# Antibody loops against a DksA C4-type domain-containing protein

The target is a DksA C4-type domain-containing protein from Vibrionaceae.

Target sequence: MSTNVENEIDLVQAQNALNEIINDQRSAIKSTKEAISNSSEMQRQADPIDTSYGTTEMQLNTSLIRKAEQTILACQASLKYIRDKEYGLCRSCWDEIEVSRLKTAPYLTHCSSCSQDQALVGRHVAQAR

Starting heavy (HC) and light (LC) variable domains, each numbered sequentially: VH: EVQLVQSGAEVKKPGASVKVSCKASGYTFTTYAIHWVRQAPGQGLEWMGRIRPDSGKTNYAQKFQGRVTMTRDTSISTAYMELSRLRSDDTAVYYCARGYGDYWGQGTLVTVSS VL: QSVLTQPPSVSEAPRQRVTISCSGSSSNIARVDVHWYQQLPGKAPKLLIYYNSRRAAGVSDRFSGSKSGTSASLAISGLQSEDEADYYCAAFDFSLYAVVFGGGTKLTVL

The predicted pose of the binder on its target:
Amino acid sequence: MSTNVENEIDLVQAQNALNEIINDQRSAIKSTKEAISNSSEMQRQADPIDTSYGTTEMQLNTSLIRKAEQTILACQASLKYIRDKEYGLCRSCWDEIEVSRLKTAPYLTHCSSCSQDQALVGRHVAQAR
Amino acid sequence: EVQLVQSGAEVKKPGASVKVSCKASGYTFTTYAIHWVRQAPGQGLEWMGRIRPDSGKTNYAQKFQGRVTMTRDTSISTAYMELSRLRSDDTAVYYCARGYGDYWGQGTLVTVSS
Amino acid sequence: QSVLTQPPSVSEAPRQRVTISCSGSSSNIARVDVHWYQQLPGKAPKLLIYYNSRRAAGVSDRFSGSKSGTSASLAISGLQSEDEADYYCAAFDFSLYAVVFGGGTKLTVL
Repeated sequence: MSTNVENEIDLVQAQNALNEIINDQRSAIKSTKEAISNSSEMQRQADPIDTSYGTTEMQLNTSLIRKAEQTILACQASLKYIRDKEYGLCRSCWDEIEVSRLKTAPYLTHCSSCSQDQALVGRHVAQAR
Repeated sequence: EVQLVQSGAEVKKPGASVKVSCKASGYTFTTYAIHWVRQAPGQGLEWMGRIRPDSGKTNYAQKFQGRVTMTRDTSISTAYMELSRLRSDDTAVYYCARGYGDYWGQGTLVTVSS
Repeated sequence: QSVLTQPPSVSEAPRQRVTISCSGSSSNIARVDVHWYQQLPGKAPKLLIYYNSRRAAGVSDRFSGSKSGTSASLAISGLQSEDEADYYCAAFDFSLYAVVFGGGTKLTVL
């Protein structure tokens, strides 16, 4: 059984977009890791005061790598969902993800309301009482 | 505060239909699916289906396909579940729940007896 | 027969720990988030754990959830008499294209 979303989206185009995003993210990770390696070499040569700049840059670069890896995982999950005829189902509420959002961000695994709940979980879950 | 308030208990004869309402308040009604779940006496929870209030799209469990109709009226933030051709094993408490079930209605007992 | 298998009952002494299993398959638990509901006698179900392991508002940290492969687990530590209830897991099943519940587990605190 396929989802209603699969009848409204060109799945071949979605697969191509997901693979392109994966490739782009892998290239970004490689470039960021090279920047980390170059920065570490410069840090060994810097005086003690300059090491604070390296720590801030390291935190940013680590965050960029983590974000890129999360995007790759979402793309890989979405490719699996397409293969298994499960694409477009929200993982949390099990309803359909909005087609308009999937056309611009094919790796989405949650509908807009569940995405909002995840971003506000601590505050809104407490208020729901 | 989020609330789902259901219509009152009903007694029906076999072959009749029942329509249970679920009035939502405290949130934007169109942002979450409404699920209908029933529980026969002494039994577990059984999913019947869901409706998206924004579009009216429905998804029914195969067991109820052809007997259940789920609708909504967005002007009064109310979802409805109608079950037709009732039989005695349809006696249950019927619940509505929002989304992933963070809020549930209080339940509506439907008794089907001759 | 429920698609998700839970033990029909579990019991344990006060202040002890119990776990409730929810066994599914590659068509459900392996693919989506699992939620857990507590149902006190005579009451509507109440969300306990969502997104596999997050506690709902007002739920004690004595409750925890986890998921691995095709199974999910609910753990309750420091058991209290008010924990006596029925507990249900839920997931979406792609073979049925439907939400499925476990059969429920009655917890008794001895």

Every structure and every effect on binding here comes from a computer prediction, and none has been measured.

## The light-chain loops

We begin with R to Y at LC position 31, in CDR-L1, and the result is a predicted loss. The starting design has no reliable placement on the target, and exchanging this charge for an aromatic ring doesn't give it one.

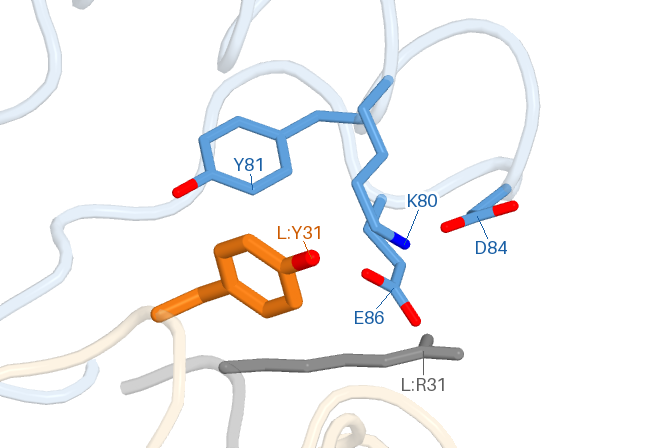
R to Y at LC position 31 near target K80, Y81, D84 and E86, with the old side chain gray, the new one orange and target residues blue. Only one of the repeated predictions is pictured each time, with dashes for its possible hydrogen bonds; the text goes by what most predictions agree on, which may be fewer bonds.

Next come A to N at HC position 33, V to M at LC position 32 and F to I at LC position 92. The calculation disfavors the combination. The docking stays uncertain, so contacts can't tell us why.

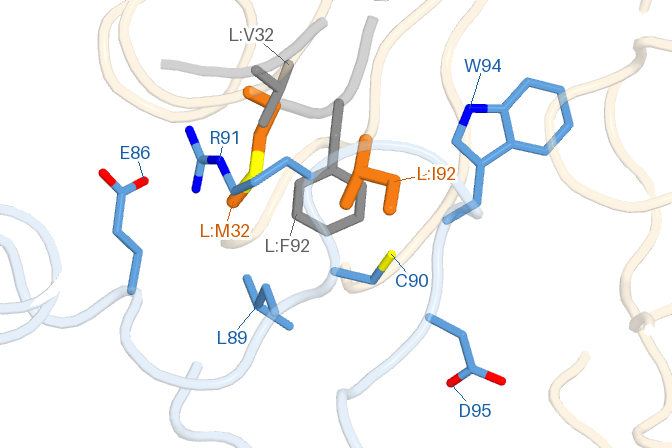
F to I at LC position 92 and V to M at LC position 32, near target L89, R91 and W94.

Now take D to Y at LC position 33 with R to G at LC position 54. This variant is less likely to bind, by the model. It removes charges from CDR-L1 and CDR-L2, but offers no dependable complex to interpret.

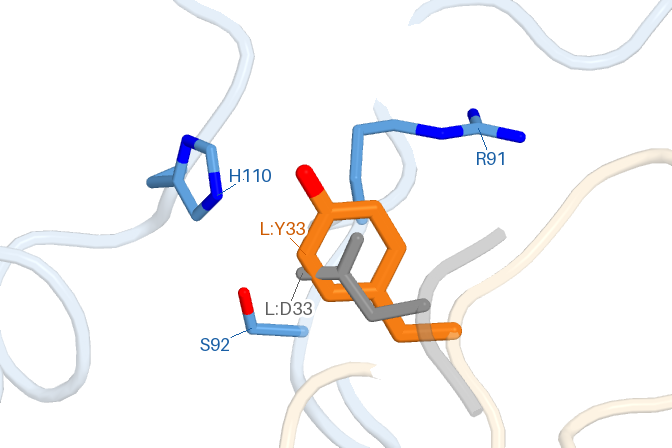
D to Y at LC position 33, near target R91, S92 and H110.

What about Y to R at LC position 97, in CDR-L3? That is predicted to be damaging. The antibody's placement remains unsettled, and the starting design is still our parent sequence.

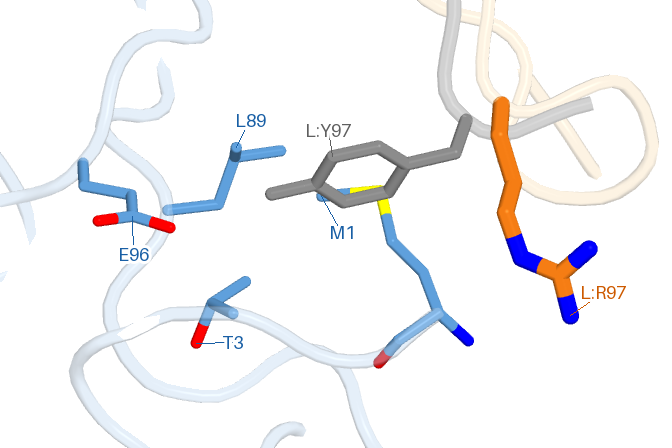
Y to R at LC position 97, near target M1, T3, L89 and E96.

## The heavy-chain loops and their neighbors

Here we pair K to R at HC position 57 with F to Y at LC position 92, and get a large predicted gain. A credible complex appears. HC R57, in CDR-H2, lies against target N4 and forms salt bridges with E8 and E96, while LC Y92 rests on target L89 and W94. Arginine's broad charged tip may suit reaching between acids, though we can't divide the credit. Both substitutions enter the parent sequence.

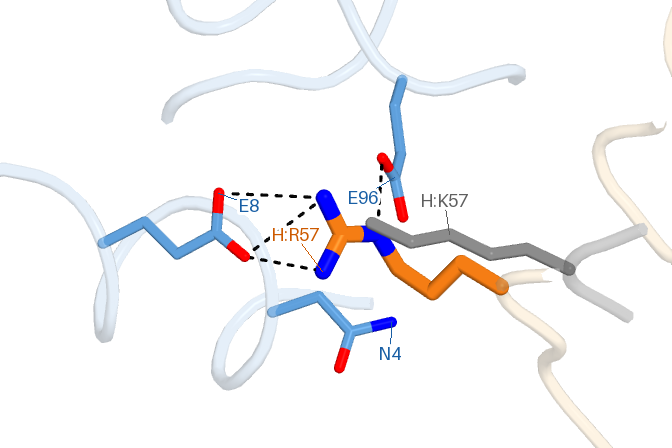
K to R at HC position 57, near target N4, E8 and E96.

On that background, G to Y at HC position 99, in CDR-H3, is predicted to be advantageous. Glycine made no lasting contact. Tyrosine packs against target C93, S113 and C114 and hydrogen-bonds to the backbone of the latter two, apparently filling unused space. Elsewhere, HC R50 settles against target D95, and LC D33 against target R91. We keep the tyrosine.

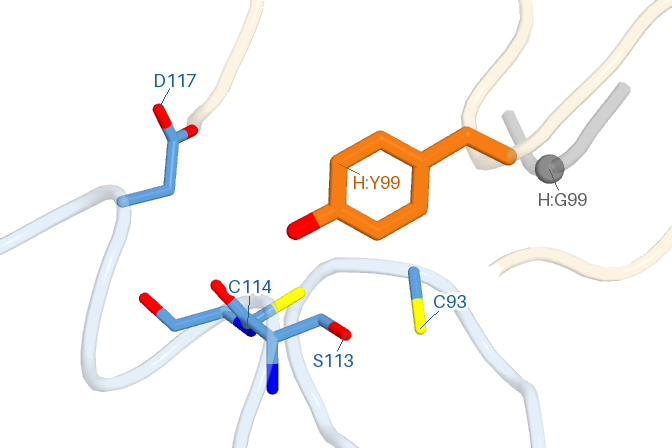
G to Y at HC position 99, near target C93, S113, C114 and D117.

Over in CDR-L2, Y to H at LC position 51 is predicted to be tolerated, with essentially no change. Tyrosine touches target S92, D117 and Q118 and hydrogen-bonds to D117, whereas the shorter histidine keeps only S92. The extra reach seems dispensable here, but the parent sequence stays as it is.

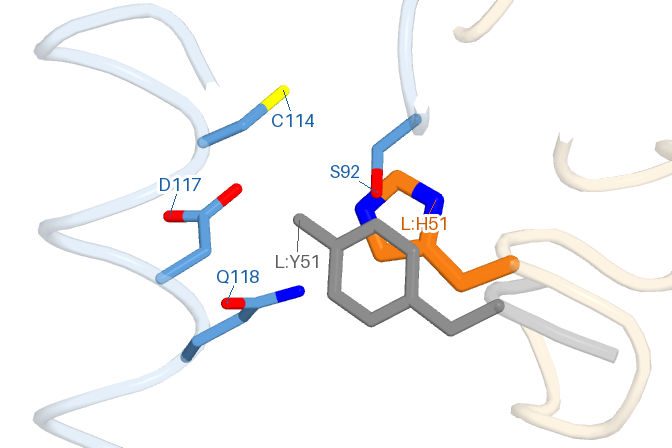
Y to H at LC position 51, near target S92, C114, D117 and Q118.

## Around target W94 and its acidic neighbors

Consider V to I at LC position 32, just one added carbon. It gives a predicted loss. Valine touches target R91 and W94, but isoleucine keeps only R91. LC D33 and Y92 also lose contacts with W94, even as HC H35 and LC Y37 gain them. My reading is that a little extra bulk disturbs how this tryptophan sits.

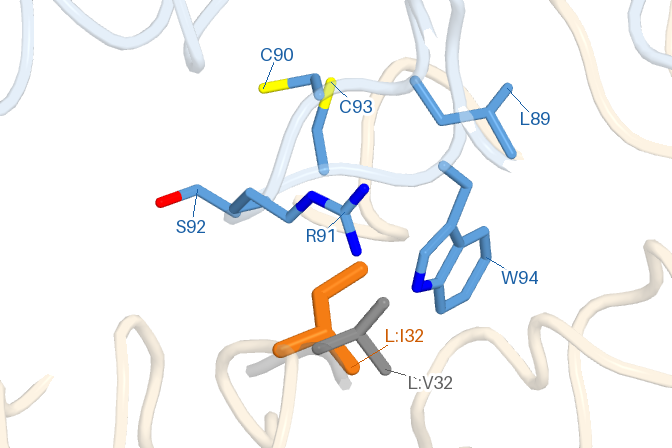
V to I at LC position 32, beside target residues L89 through W94.

Then we have V to Y at LC position 32 with Y to M at LC position 92, which the calculation disfavors. LC Y32 hydrogen-bonds to target E86 and R91 but no longer touches W94. LC M92 keeps target L89 and W94 and adds D95. Across the interface, HC R52 loses its salt bridge to target E96, so the new contacts may come at the expense of the wider fit.

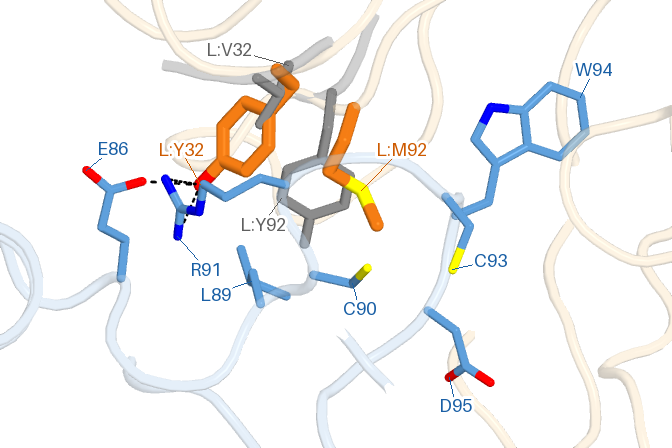
V to Y at LC position 32 and Y to M at LC position 92, near target E86, L89, R91, W94 and D95.

In CDR-H2, we make R to Y at both HC positions 50 and 52. The variant is less likely to bind, by the model. Between them, the arginines form salt bridges with target D95 and E96 and hydrogen-bond to the W94 backbone. HC Y50 only grazes this stretch, and HC Y52 simply leans on E96. Neutral rings seem a poor replacement for positive charge opposite these acids.

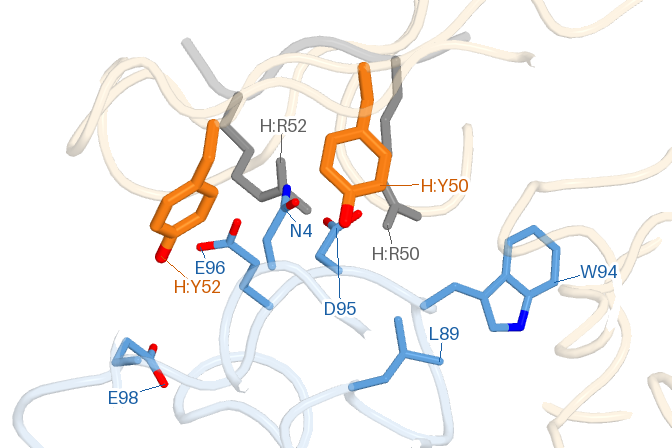
R to Y at HC positions 50 and 52, near target W94, D95, E96 and E98.

With V to W at LC position 99, in CDR-L3, we see a large predicted loss. Valine sits against target W94, while the much bigger tryptophan hardly reaches it. The antibody shifts, breaking the hydrogen bond from HC R50 to the W94 backbone and the salt bridge from HC R52 to target E96. There is probably no room for the ring in the original arrangement.

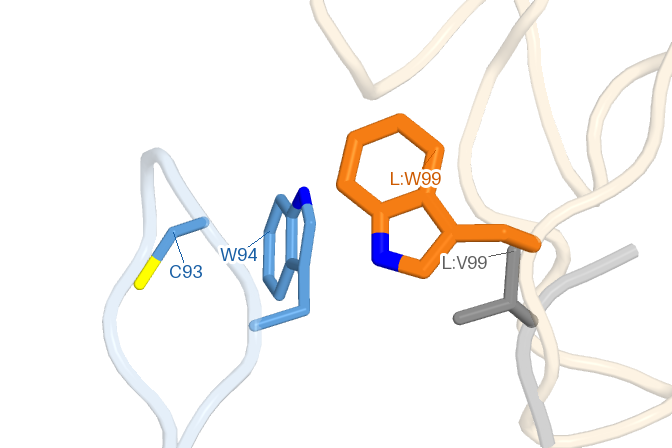
V to W at LC position 99, near target C93 and W94.

Back in CDR-L1, V to Q at LC position 32 is predicted to be severely damaging. Glutamine hydrogen-bonds to the backbone of target C90 and C93, but gives up valine's contact with W94. HC R52 and R57 lose contacts with target E96, although HC R50 gains a salt bridge there. Notice that isoleucine, tyrosine and glutamine are all larger than valine and all lose W94, which suggests a size limit.

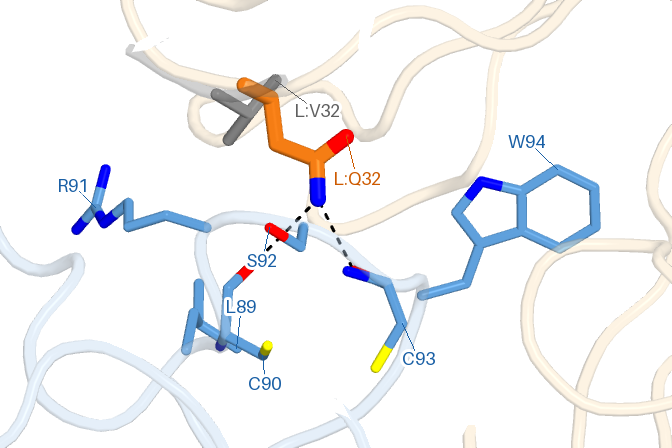
V to Q at LC position 32, beside target residues L89 through W94.

## From the target's D117 helix to the rim

This variant combines R to K at HC position 50, G to L at HC position 101 and R to Q at LC position 54. The calculation favors it. HC K50 packs less against target D95 than arginine did, but keeps that salt bridge and the hydrogen bond to the W94 backbone. HC L101, like glycine, makes no stable contact, and LC Q54 touches target V121 as arginine did.

Nearby, HC Y99 takes over the hydrogen bond to target D117 from LC Y51, which now reaches V121, and LC D33 gains a salt bridge with target R123. Removing positive charge near R123 might help, but no substitution is isolated. All three join the parent sequence.

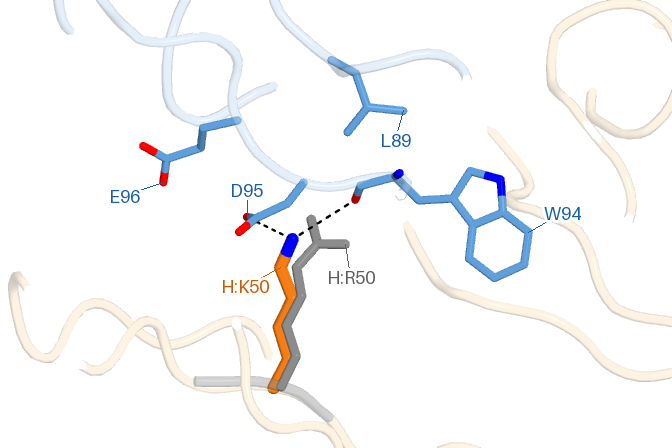
R to K at HC position 50, near target L89, W94, D95 and E96.

Now Y to G at HC position 99 comes with Y to W at LC position 92, for a large predicted loss. LC W92 keeps tyrosine's partners, target L89 and W94. Glycine, however, only brushes target C93 and gives up S113, C114 and D117. Since tyrosine alone brought a predicted gain at HC position 99, its removal is the likelier cause.

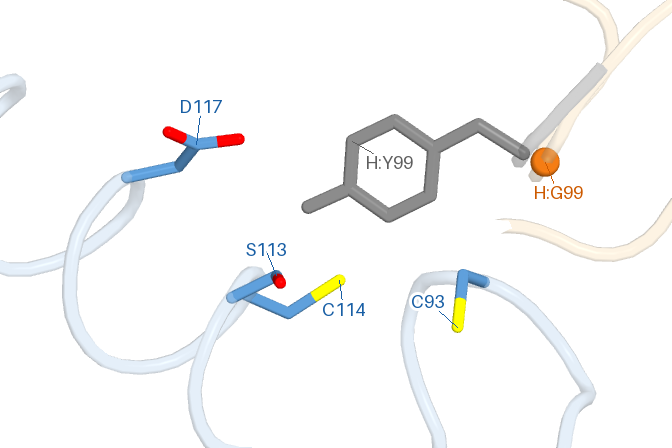
Y to G at HC position 99, near target C93, S113, C114 and D117.

Within CDR-L3, we try Y to W at LC position 92, F to S at LC position 94 and Y to S at LC position 97. The set is predicted to be damaging. LC W92 again holds its contacts. But LC F94 covered target E86, L89 and R91, and LC Y97 lay along target M1 to T3, hydrogen-bonding to the M1 and K85 backbones. The serines keep almost none of this, and are plausibly too short.

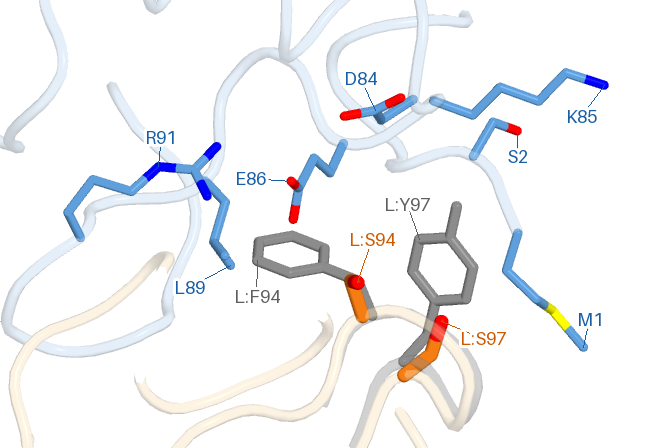
Y to S at LC position 97 and F to S at LC position 94, near target M1, S2, K85, E86, L89 and R91.

Let's take R to Y at LC position 31 again, with Y to R at LC framework position 50. The pair is disfavored by the calculation. LC Y31 contacts target K80, Y81 and R91 and removes a positive charge near K80, but sacrifices arginine's salt bridges with D84 and E86. LC R50 pairs with target D117, where tyrosine only skimmed V121. HC R57 also loses its salt bridge to target E8, so the new charge pairing apparently doesn't repay those lost.

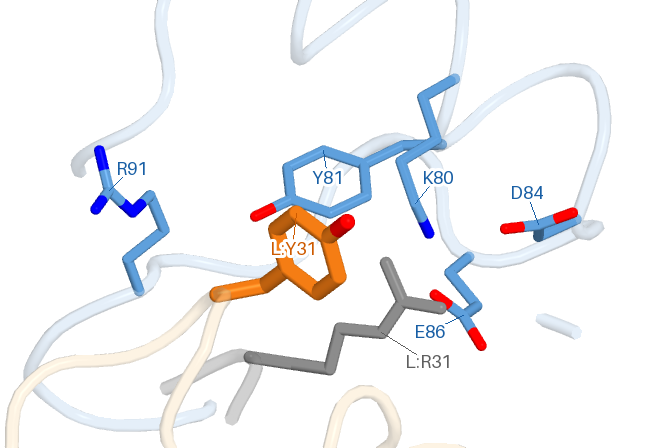
R to Y at LC position 31, near target K80, Y81, D84, E86 and R91.

Here are R to K at HC position 57, Y to R at HC position 99 and Y to F at LC position 92. Together they give a predicted loss. HC K57 keeps target E96 but loses N4 and E8. HC R99 forms a salt bridge with target D117 but abandons tyrosine's packing on C93, S113 and C114. LC F92 still touches target L89 and W94. The contacts point toward the HC substitutions, without separating them.

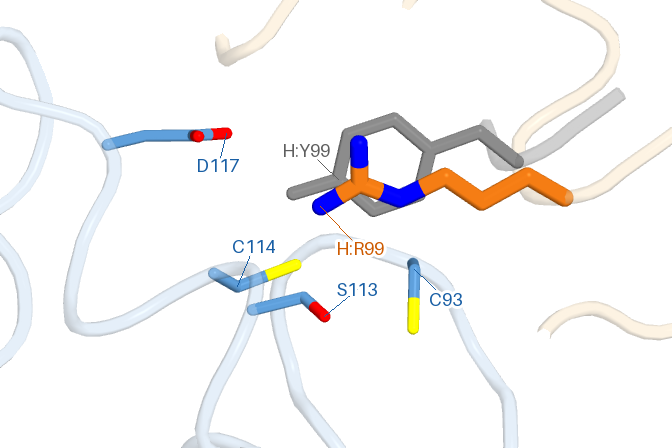
Y to R at HC position 99, near target C93, S113, C114 and D117.

## What this target wants

The best design overall carries HC K50, R57, Y99 and L101 with LC Q54 and Y92. By the model, it is far more likely to bind than the starting design, and its interface is confidently predicted.

Its sequence: VH: EVQLVQSGAEVKKPGASVKVSCKASGYTFTTYAIHWVRQAPGQGLEWMGKIRPDSGRTNYAQKFQGRVTMTRDTSISTAYMELSRLRSDDTAVYYCARYYLDYWGQGTLVTVSS VL: QSVLTQPPSVSEAPRQRVTISCSGSSSNIARVDVHWYQQLPGKAPKLLIYYNSQRAAGVSDRFSGSKSGTSASLAISGLQSEDEADYYCAAYDFSLYAVVFGGGTKLTVL

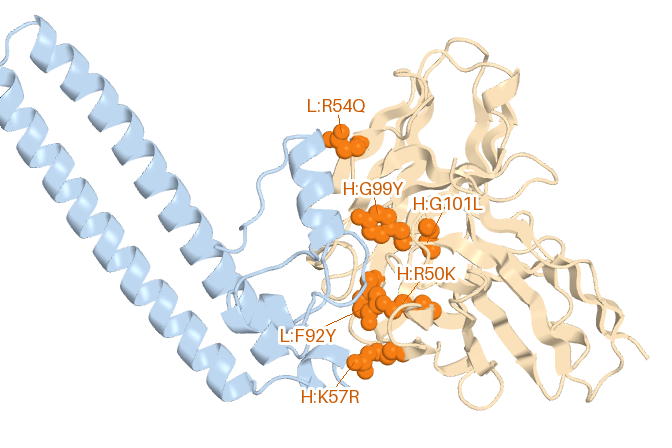
The final complex, with the target pale blue, the binder pale orange and side chains that differ from the start as orange spheres.

The predictions favor a close fit around target W94, with compact valines at LC positions 32 and 99 and a ring at LC position 92, tyrosine in the best design. Beside that, they favor positive side chains at HC positions 50, 52 and 57, facing target D95, E96 and E8. Tyrosine at HC position 99 has the clearest individual support, offering both packing and hydrogen bonds around target C93, C114 and D117.

At the rim, the predictions lean toward aromatic residues at LC positions 94 and 97, and arginine at LC position 31 opposite target D84 and E86, though that evidence comes from combined substitutions or uncertain complexes. They argue against enlarging either valine, neutralizing HC positions 50 and 52 together, or trading well-seated rings for tiny side chains.